Designing a nanobody against bacterial single-stranded DNA-binding protein

Target, bacterial single-stranded DNA-binding protein: MSQYSINRVVLVGRLTQDPELRALPSGTSVCAMRIACNSRQRDADGTYSERPNYFDVSSFGAAGENVAEFMRKGSRVAIDGRLEWREWEAEQKKRQAVSIVADSVMFLDSPGERRAEEGGELAGVGAGGADDGLDF

Starting nanobody, numbered sequentially along the chain: QVQLVESGGGLVQVGGSLRLSCVVSGSISRIHSMGWYRQAPGKRREMVADITRRGRIYYAGSVKGRFTISRDNAKKTSYLQMNNVKPEDTGVYYCRLLSRGTYWGQGTQVTVSS

Computed backbone of the complex, before any changes:
Amino acid sequence: MSQYSINRVVLVGRLTQDPELRALPSGTSVCAMRIACNSRQRDADGTYSERPNYFDVSSFGAAGENVAEFMRKGSRVAIDGRLEWREWEAEQKKRQAVSIVADSVMFLDSPGERRAEEGGELAGVGAGGADDGLDF
Amino acid sequence: QVQLVESGGGLVQVGGSLRLSCVVSGSISRIHSMGWYRQAPGKRREMVADITRRGRIYYAGSVKGRFTISRDNAKKTSYLQMNNVKPEDTGVYYCRLLSRGTYWGQGTQVTVSS
């Protein structure tokens, strides 16, 4: 009944940790992201407060592999995806979860912006191995 | 340019132990996970175990508690310790590397005899 259903999630936020790429039992790659996407709320006294939200988002296949290769904790990201609901039984009880699956992931940081966030890199501070070039 | 070489396969008696190794050679970018798959005759290739760079581990239910996966970063090597093996563990075991793309080894035969 697709004509009566809308299922779309749009997020812009920052990764709270490095993304983690793993293989599903089927062999498909999946990259797990946790994205901070804060809400702004108006309090009763008219002032504004910020409430943190943390969303778990999965990206599959080549897109997920790219996320894992190029993003790090603090990376700014835009997600266009959908909710997936699932149910299972554990310890004789029904369990359910909702997860976010990305259809598109957009990298919002430039390469220069990421390097500038490390601070002092242009000031001649030698940082051999400062990036992840030593993966083994 | 990237090669994965499995070793340690062979014949093992039911209840016995065997240790498989997978050595990575060549120039490769970040390795996100290392895993082991197996394929029994007439069956699909199935994941046995996987370990991520952050140390998260997955085991197939059929081997949980009996098999242990680990990695040695200095040697660029993944290990699968197979204990208390059963006839249904017989098959070709493949090392898998998840990096920028997927890499597979050639496979090593494990045969469990009674």
């Amino acid at each position: 009944m697709s004509q009566y259903s809308i299922n779309r999630v749009v997020l812009v936020g920052r990764l709270t940790q490095d993304p983690e790429l793993r293989a599903l039992p089927s062999g498909t790659s999946v990259c797990a992201m946790r994205i901070a996407c804060n809400s702004r709320q108006r309090d009763a006294d008219g002032t504004y407060s910020e409430r943190p939200n943390y969303f778990d988002v999965s990206s599959f296949g080549a897109a997920g592999e790219n996320v894992a290769e190029f993003m790090r904790k603090g990376s700014r990201v835009a997600i266009d995806g959908r909710l997936e609901w699932r149910e299972w039984e554990a310890e004789q009880k029904k369990r359910q979860a909702v997860s976010i699956v990305a259809d598109s992931v957009m990298f919002l940081d430039s390469p220069g912006e990421r390097r500038a966030e490390e601070g002092g890199e242009l000031a001649g501070v030698g940082a051999g191995g400062a990036d992840d070039g030593l993966d083994f | 340019q990237v090669q994965l070489v499995e070793s340690g396969g062979g014949l093992v008696q039911v209840g016995g132990s065997l240790r498989l190794s997978c050595v990575v050679s060549g120039s490769i970018s970040r390795i996100h996970s290392m895993g082991w798959y197996r394929q029994a005759p007439g069956k699909r290739r199935e994941m046995v175990a996987d370990i991520t760079r952050r140390g998260r581990i997955y085991y197939a239910g059929s081997v949980k508690g009996r098999f242990t996966i680990s990695r040695d970063n200095a040697k660029k090597t993944s290990y699968l310790q197979m204990n208390n093996v059963k006839p249904e563990d017989t098959g070709v075991y493949y090392c898998r590397l998840l990096s920028r793309g997927t890499y597979w080894g050639q496979g090593t035969q494990v045969t469990v005899s009674s």

The site on the target joined a strand and loop region, D18 to S29, with a helix running through E65, N66, A68, E69 and F70. It mixed acidic side chains with the nonpolar L21, A23, L24 and P25. At the start, the nanobody's CDR2 lay near D18 and E20, while CDR1 and CDR3 reached L21 and the helix. Every structure and binding effect described here was computed, and none was measured.

The first design carried S33D in CDR1 and scored far below the starting nanobody. The serine had only brushed target L21, R22 and A23, and with aspartate no reliable pose emerged. A charge may be hard to accommodate against this partly nonpolar strand, even with R22 nearby. The starting sequence remained the working design.

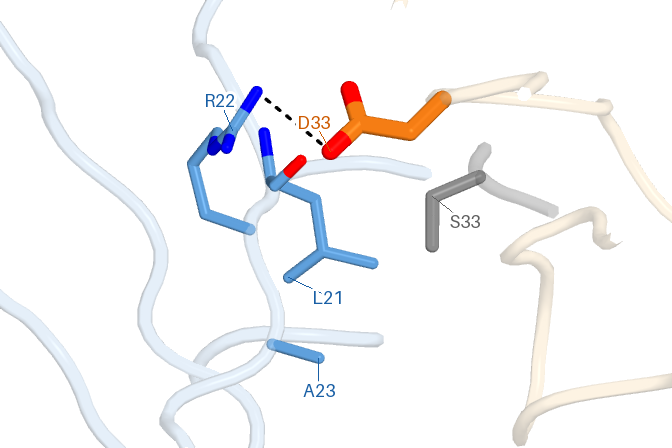
S33D beside target L21, R22 and A23, with the old side chain gray, the new one orange and target residues blue. Each close-up shows one of several predicted models, with close polar atoms joined by dashes; the discussion ignores those that don't recur across predictions.

H32L, also in CDR1, sharply reduced predicted binding. Histidine had rested against target L21 and A68, and the leucine variant could not be placed with confidence. Those nonpolar neighbors might seem to suit leucine, so the flat ring or its polar nitrogens probably mattered.

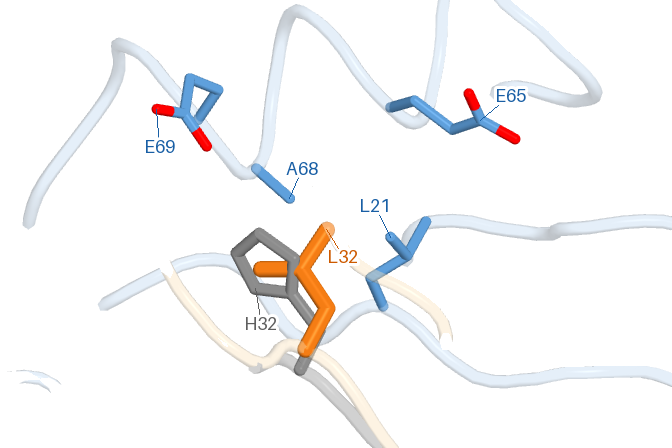
H32L with target L21, E65, A68 and E69.

With R96K in CDR3, the design scored below the working design. Arginine had lain against target G27 and hydrogen-bonded to its backbone, whereas lysine left the pose uncertain. Since the charge was conserved, arginine's reach and broad hydrogen-bonding group were the likely loss.

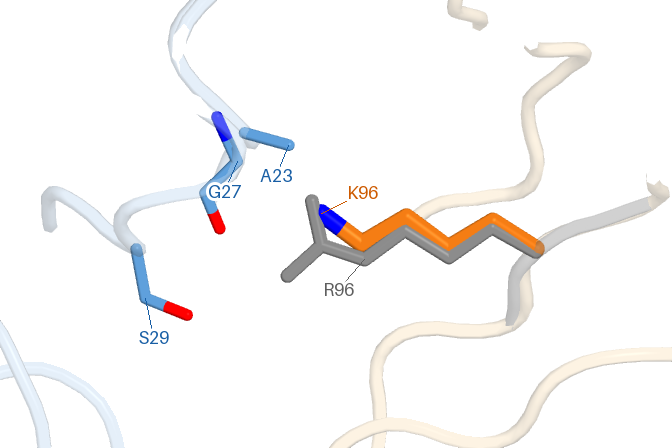
R96K with target A23, G27 and S29.

Predicted binding also fell with R100D. This CDR3 arginine had packed against E69 and F70 of the target helix, and the variant had no dependable pose. Aspartate is too short to cover the same surface and would probably be repelled by E69.

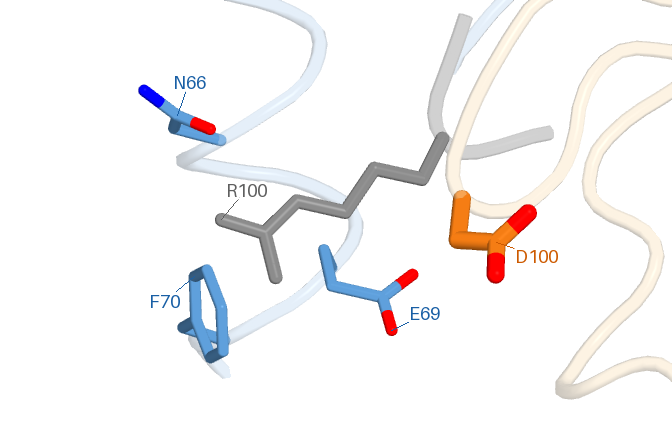
R100D with target N66, E69 and F70.

S29I in CDR1 left predicted binding about the same. Serine had grazed target E69, and isoleucine grazed both E69 and D132, while binder R54 picked up contact with target D18. The added bulk apparently found little to pack against, and the mutation was not kept.

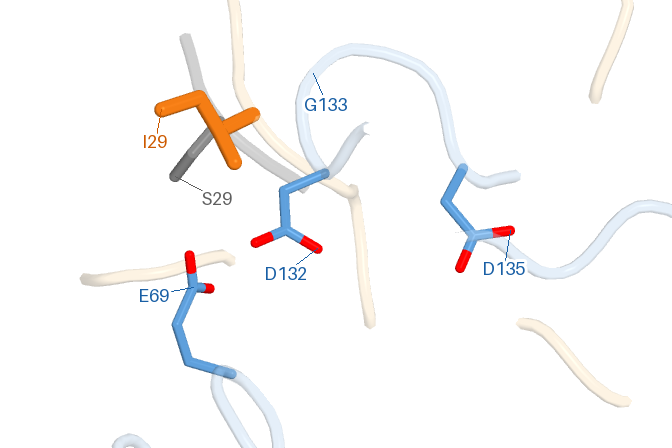
S29I with target E69, D132, G133 and D135.

D50T in CDR2 scored below the working design. The aspartate had made only slight contact with target R22 and A23, yet without it the pose became unreliable. Such light contacts do not explain the loss.

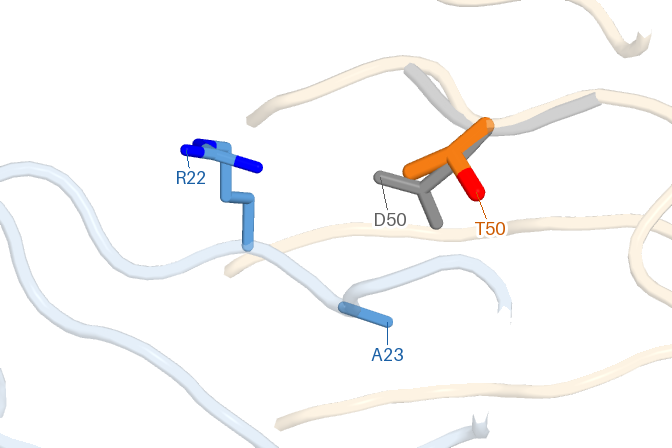
D50T with target R22 and A23.

S29A made no appreciable difference to predicted binding. Alanine gave up the serine's faint contact with target E69 and made no steady one of its own. With both a larger and a smaller replacement tolerated, binder position 29 seemed to contribute little in the starting design.

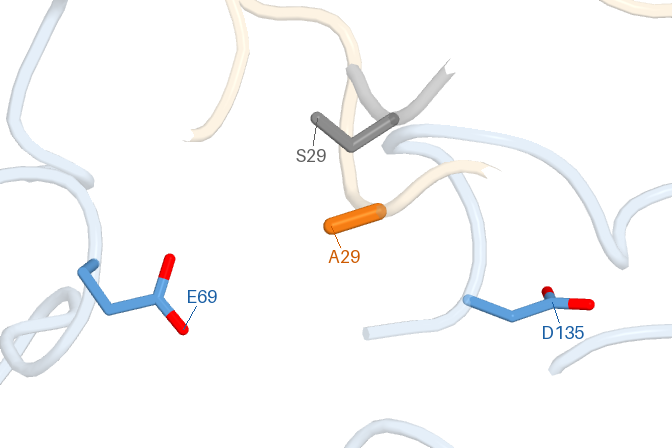
S29A with target E69 and D135.

The R56G design scored about level with the working design. This CDR2 arginine had formed a salt bridge with target E20 but also sat near the positive target R22, while glycine merely skimmed E20. Attraction and repulsion may have roughly cancelled. The mutation was not carried forward.

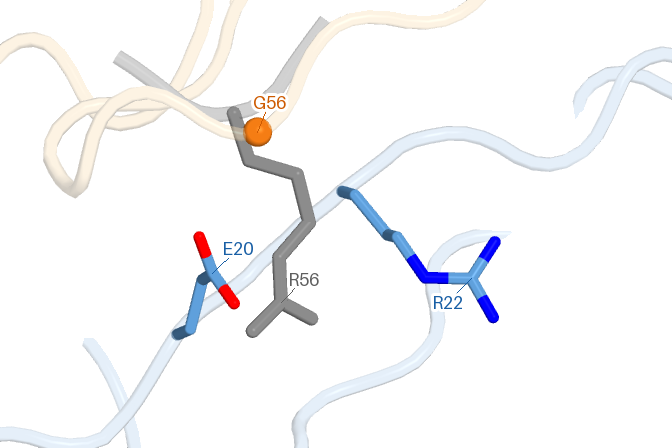
R56G with target E20 and R22.

G101V in CDR3 reduced predicted binding. Glycine had lightly touched target E65, and valine yielded no trustworthy pose. A branched side chain may have crowded the helix or ruled out a backbone shape that glycine permits.

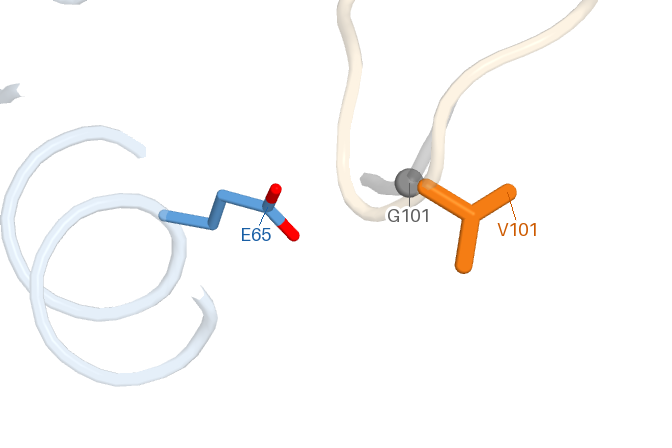
G101V near target E65.

R30H in CDR1 scored below the working design. Arginine had packed and formed a salt bridge with target D135, although it lay near the like-charged target R72. With histidine the binder's position was uncertain, perhaps because this shorter, mostly neutral residue could not replace a long, positive one.

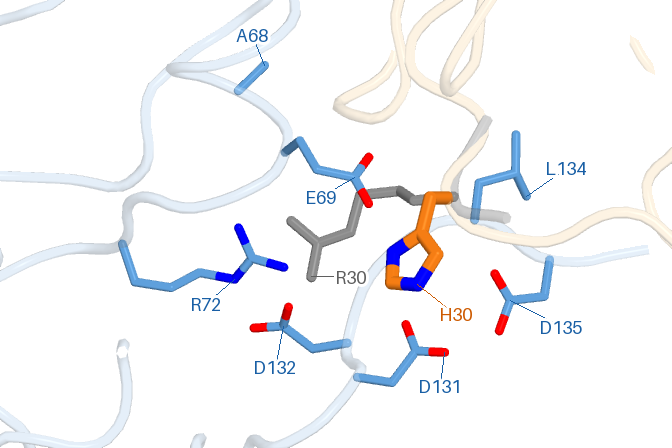
R30H with nearby target residues including E69, R72 and D135.

S99N in CDR3 improved predicted binding. Serine had only grazed target L21, whereas asparagine hydrogen-bonded to target E69. Three other hydrogen bonds appeared: binder H32 to E69, binder R100 to N66, and the backbone of binder G101 to E65. The longer amide, a good donor for a carboxylate, seems to have settled the loops against the helix. This became the working design.

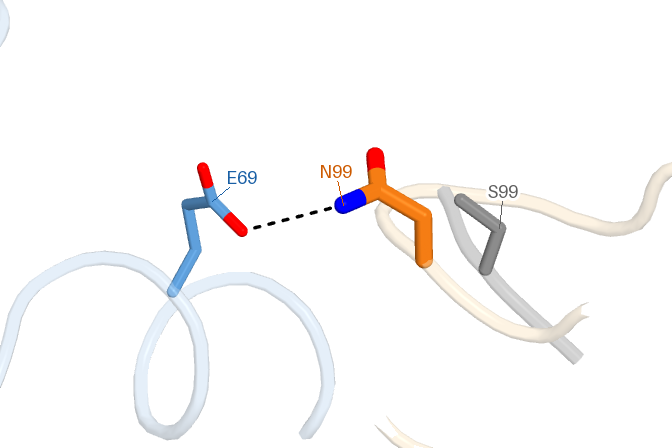
S99N with target E69.

On that background, R100K reduced predicted binding. Lysine stayed against target E69 and formed a salt bridge with it, but lost arginine's hydrogen bond to N66 and its packing on F70. Binder S29 and H32 also lost their hydrogen bonds to E69, and binder L98 parted from target S29. Together with R100D, this suggested that the position needed arginine's shape as well as a compatible charge.

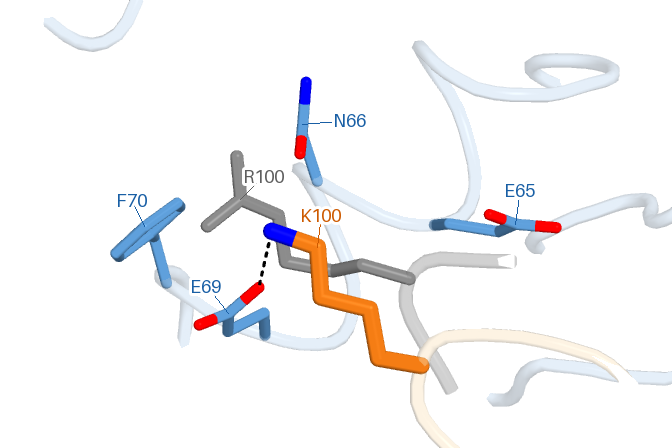
R100K with target E65, N66, E69 and F70.

H32G scored below the working design. Removing the ring erased its packing on target L21 and A68 and its hydrogen bond to E69. Binder Y58 gained contact with target R22, but binder S29 lost its bond to E69, and framework M47 left target A23 and L24. Histidine appeared to supply both packing and a hydrogen bond, a pairing neither glycine nor leucine offers.

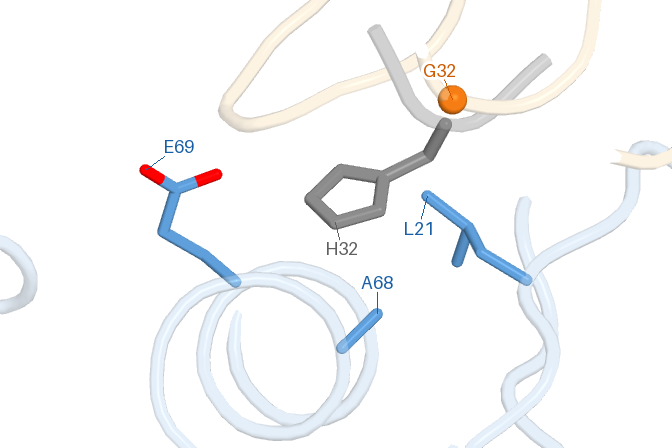
H32G with target L21, A68 and E69.

The double mutation R30K/R56N scored above the working design. Binder R30, which by then lay against target R72, gave way to a lysine that hydrogen-bonded to the backbone of target E69. Binder R56 had packed on target E20 and R22, and asparagine kept the E20 contact and added a hydrogen bond to it. Binder R54 also gained contact with target Q17. Each mutation removed a close pairing of positive charges, which may have helped, but neither was tried alone, so the credit could not be divided. Both joined S99N in the working design.

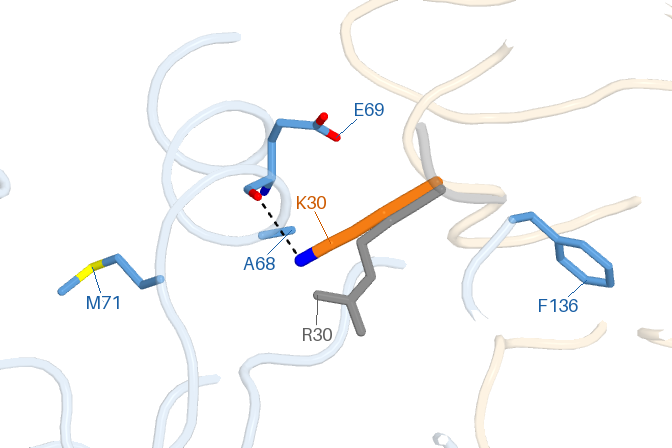
R30K with target A68, E69, M71 and F136.

R54F in CDR2 improved predicted binding further. Arginine had packed on target Q17 and E20 and hydrogen-bonded to the backbone of D18. Phenylalanine gave up that bond and packed on D18 and E20. Acidic residues have nonpolar carbons too, and a rigid ring may have covered them better than a flexible arginine did. The mutation was kept.

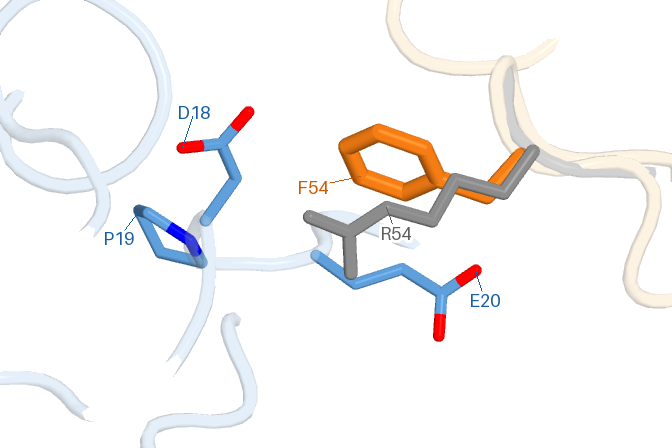
R54F with target D18, P19 and E20.

Predicted binding was reduced by T52S/T102R. In CDR2, serine preserved threonine's hydrogen bond and packing with target E20 but lost contact with R22. In CDR3, T102 had made no steady contact, and arginine only brushed target G27, T28, S29 and E65. The backbone bond from binder G101 to E65 disappeared. Either mutation could have been responsible.

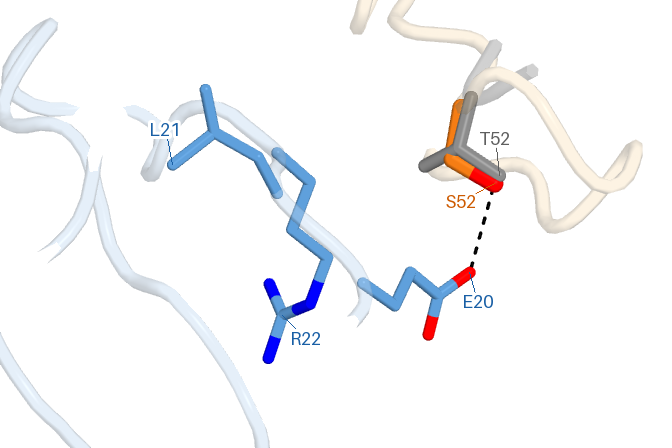
T52S with target E20, L21 and R22.

S29G/T102R scored far below the working design. Glycine removed the hydrogen bond that binder S29 now made to target E69. R102 hydrogen-bonded to target S29 and formed a salt bridge with E65, but binder N99 and G101 lost their bonds to the helix, and binder R96 no longer packed on target G27. The new contacts apparently did not make up for the old.

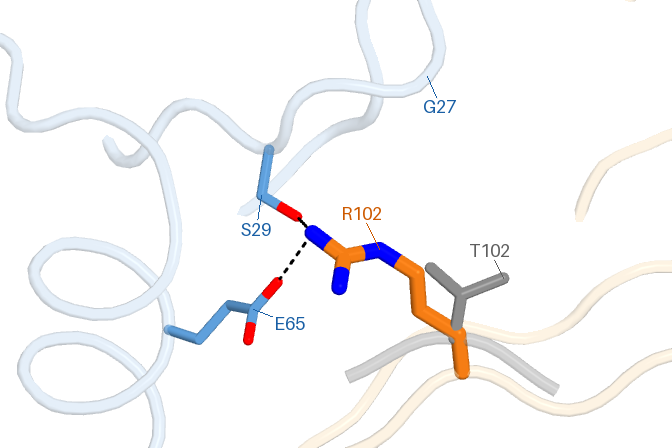
T102R with target G27, S29 and E65.

T102R alone also reduced predicted binding. Arginine hydrogen-bonded to target S29 and the backbone of G27, while R96 again lost its packing on G27 and G101 its bond to E65. That last bond vanished in all three R102 designs, suggesting that the long side chain disturbed CDR3. The steeper fall with S29G implied that binder S29 mattered once it bonded to E69, while the cost of T52S stayed unresolved.

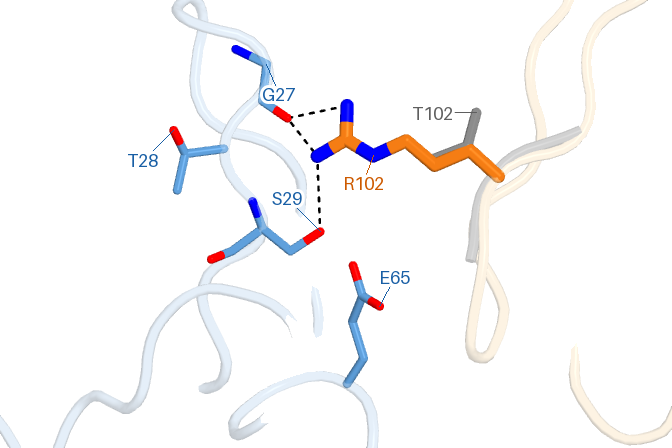
T102R with target G27, T28, S29 and E65.

The best design was therefore R30K/R54F/R56N/S99N. It scored far above the starting nanobody, and its interface was predicted with moderate confidence.

Final nanobody: QVQLVESGGGLVQVGGSLRLSCVVSGSISKIHSMGWYRQAPGKRREMVADITRFGNIYYAGSVKGRFTISRDNAKKTSYLQMNNVKPEDTGVYYCRLLNRGTYWGQGTQVTVSS

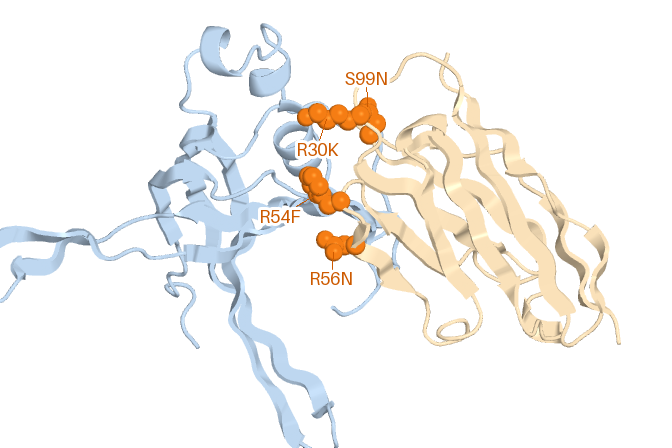
The final complex, with the target pale blue, the binder pale orange and side chains that differ from the start as orange spheres.

Overall, the predictions favored a binder that surrounded target E69 with hydrogen-bond donors: S29, H32 and N99, with K30 reaching its backbone. They favored histidine at binder position 32 to cover target L21 and A68, arginine at 100 to span N66, E69 and F70, and glycine at 101 beside E65. Along the target strand, they favored arginine at binder position 96 against G27 and an aromatic ring at 54 over D18 and E20. Neutral polar T52 and N56 bonded to target E20, while binder M47, Y58 and L98, never varied, supplied packing from L21 to P25.

The predictions disfavored aspartate at binder positions 33 and 100, histidine at 30, threonine in place of D50, larger side chains at 101 and 102, and lysine in place of R96 or R100. Although the site was acidic, extra positive charge was no general remedy, and new salt bridges did not pay when the existing hydrogen bonds to the helix were lost.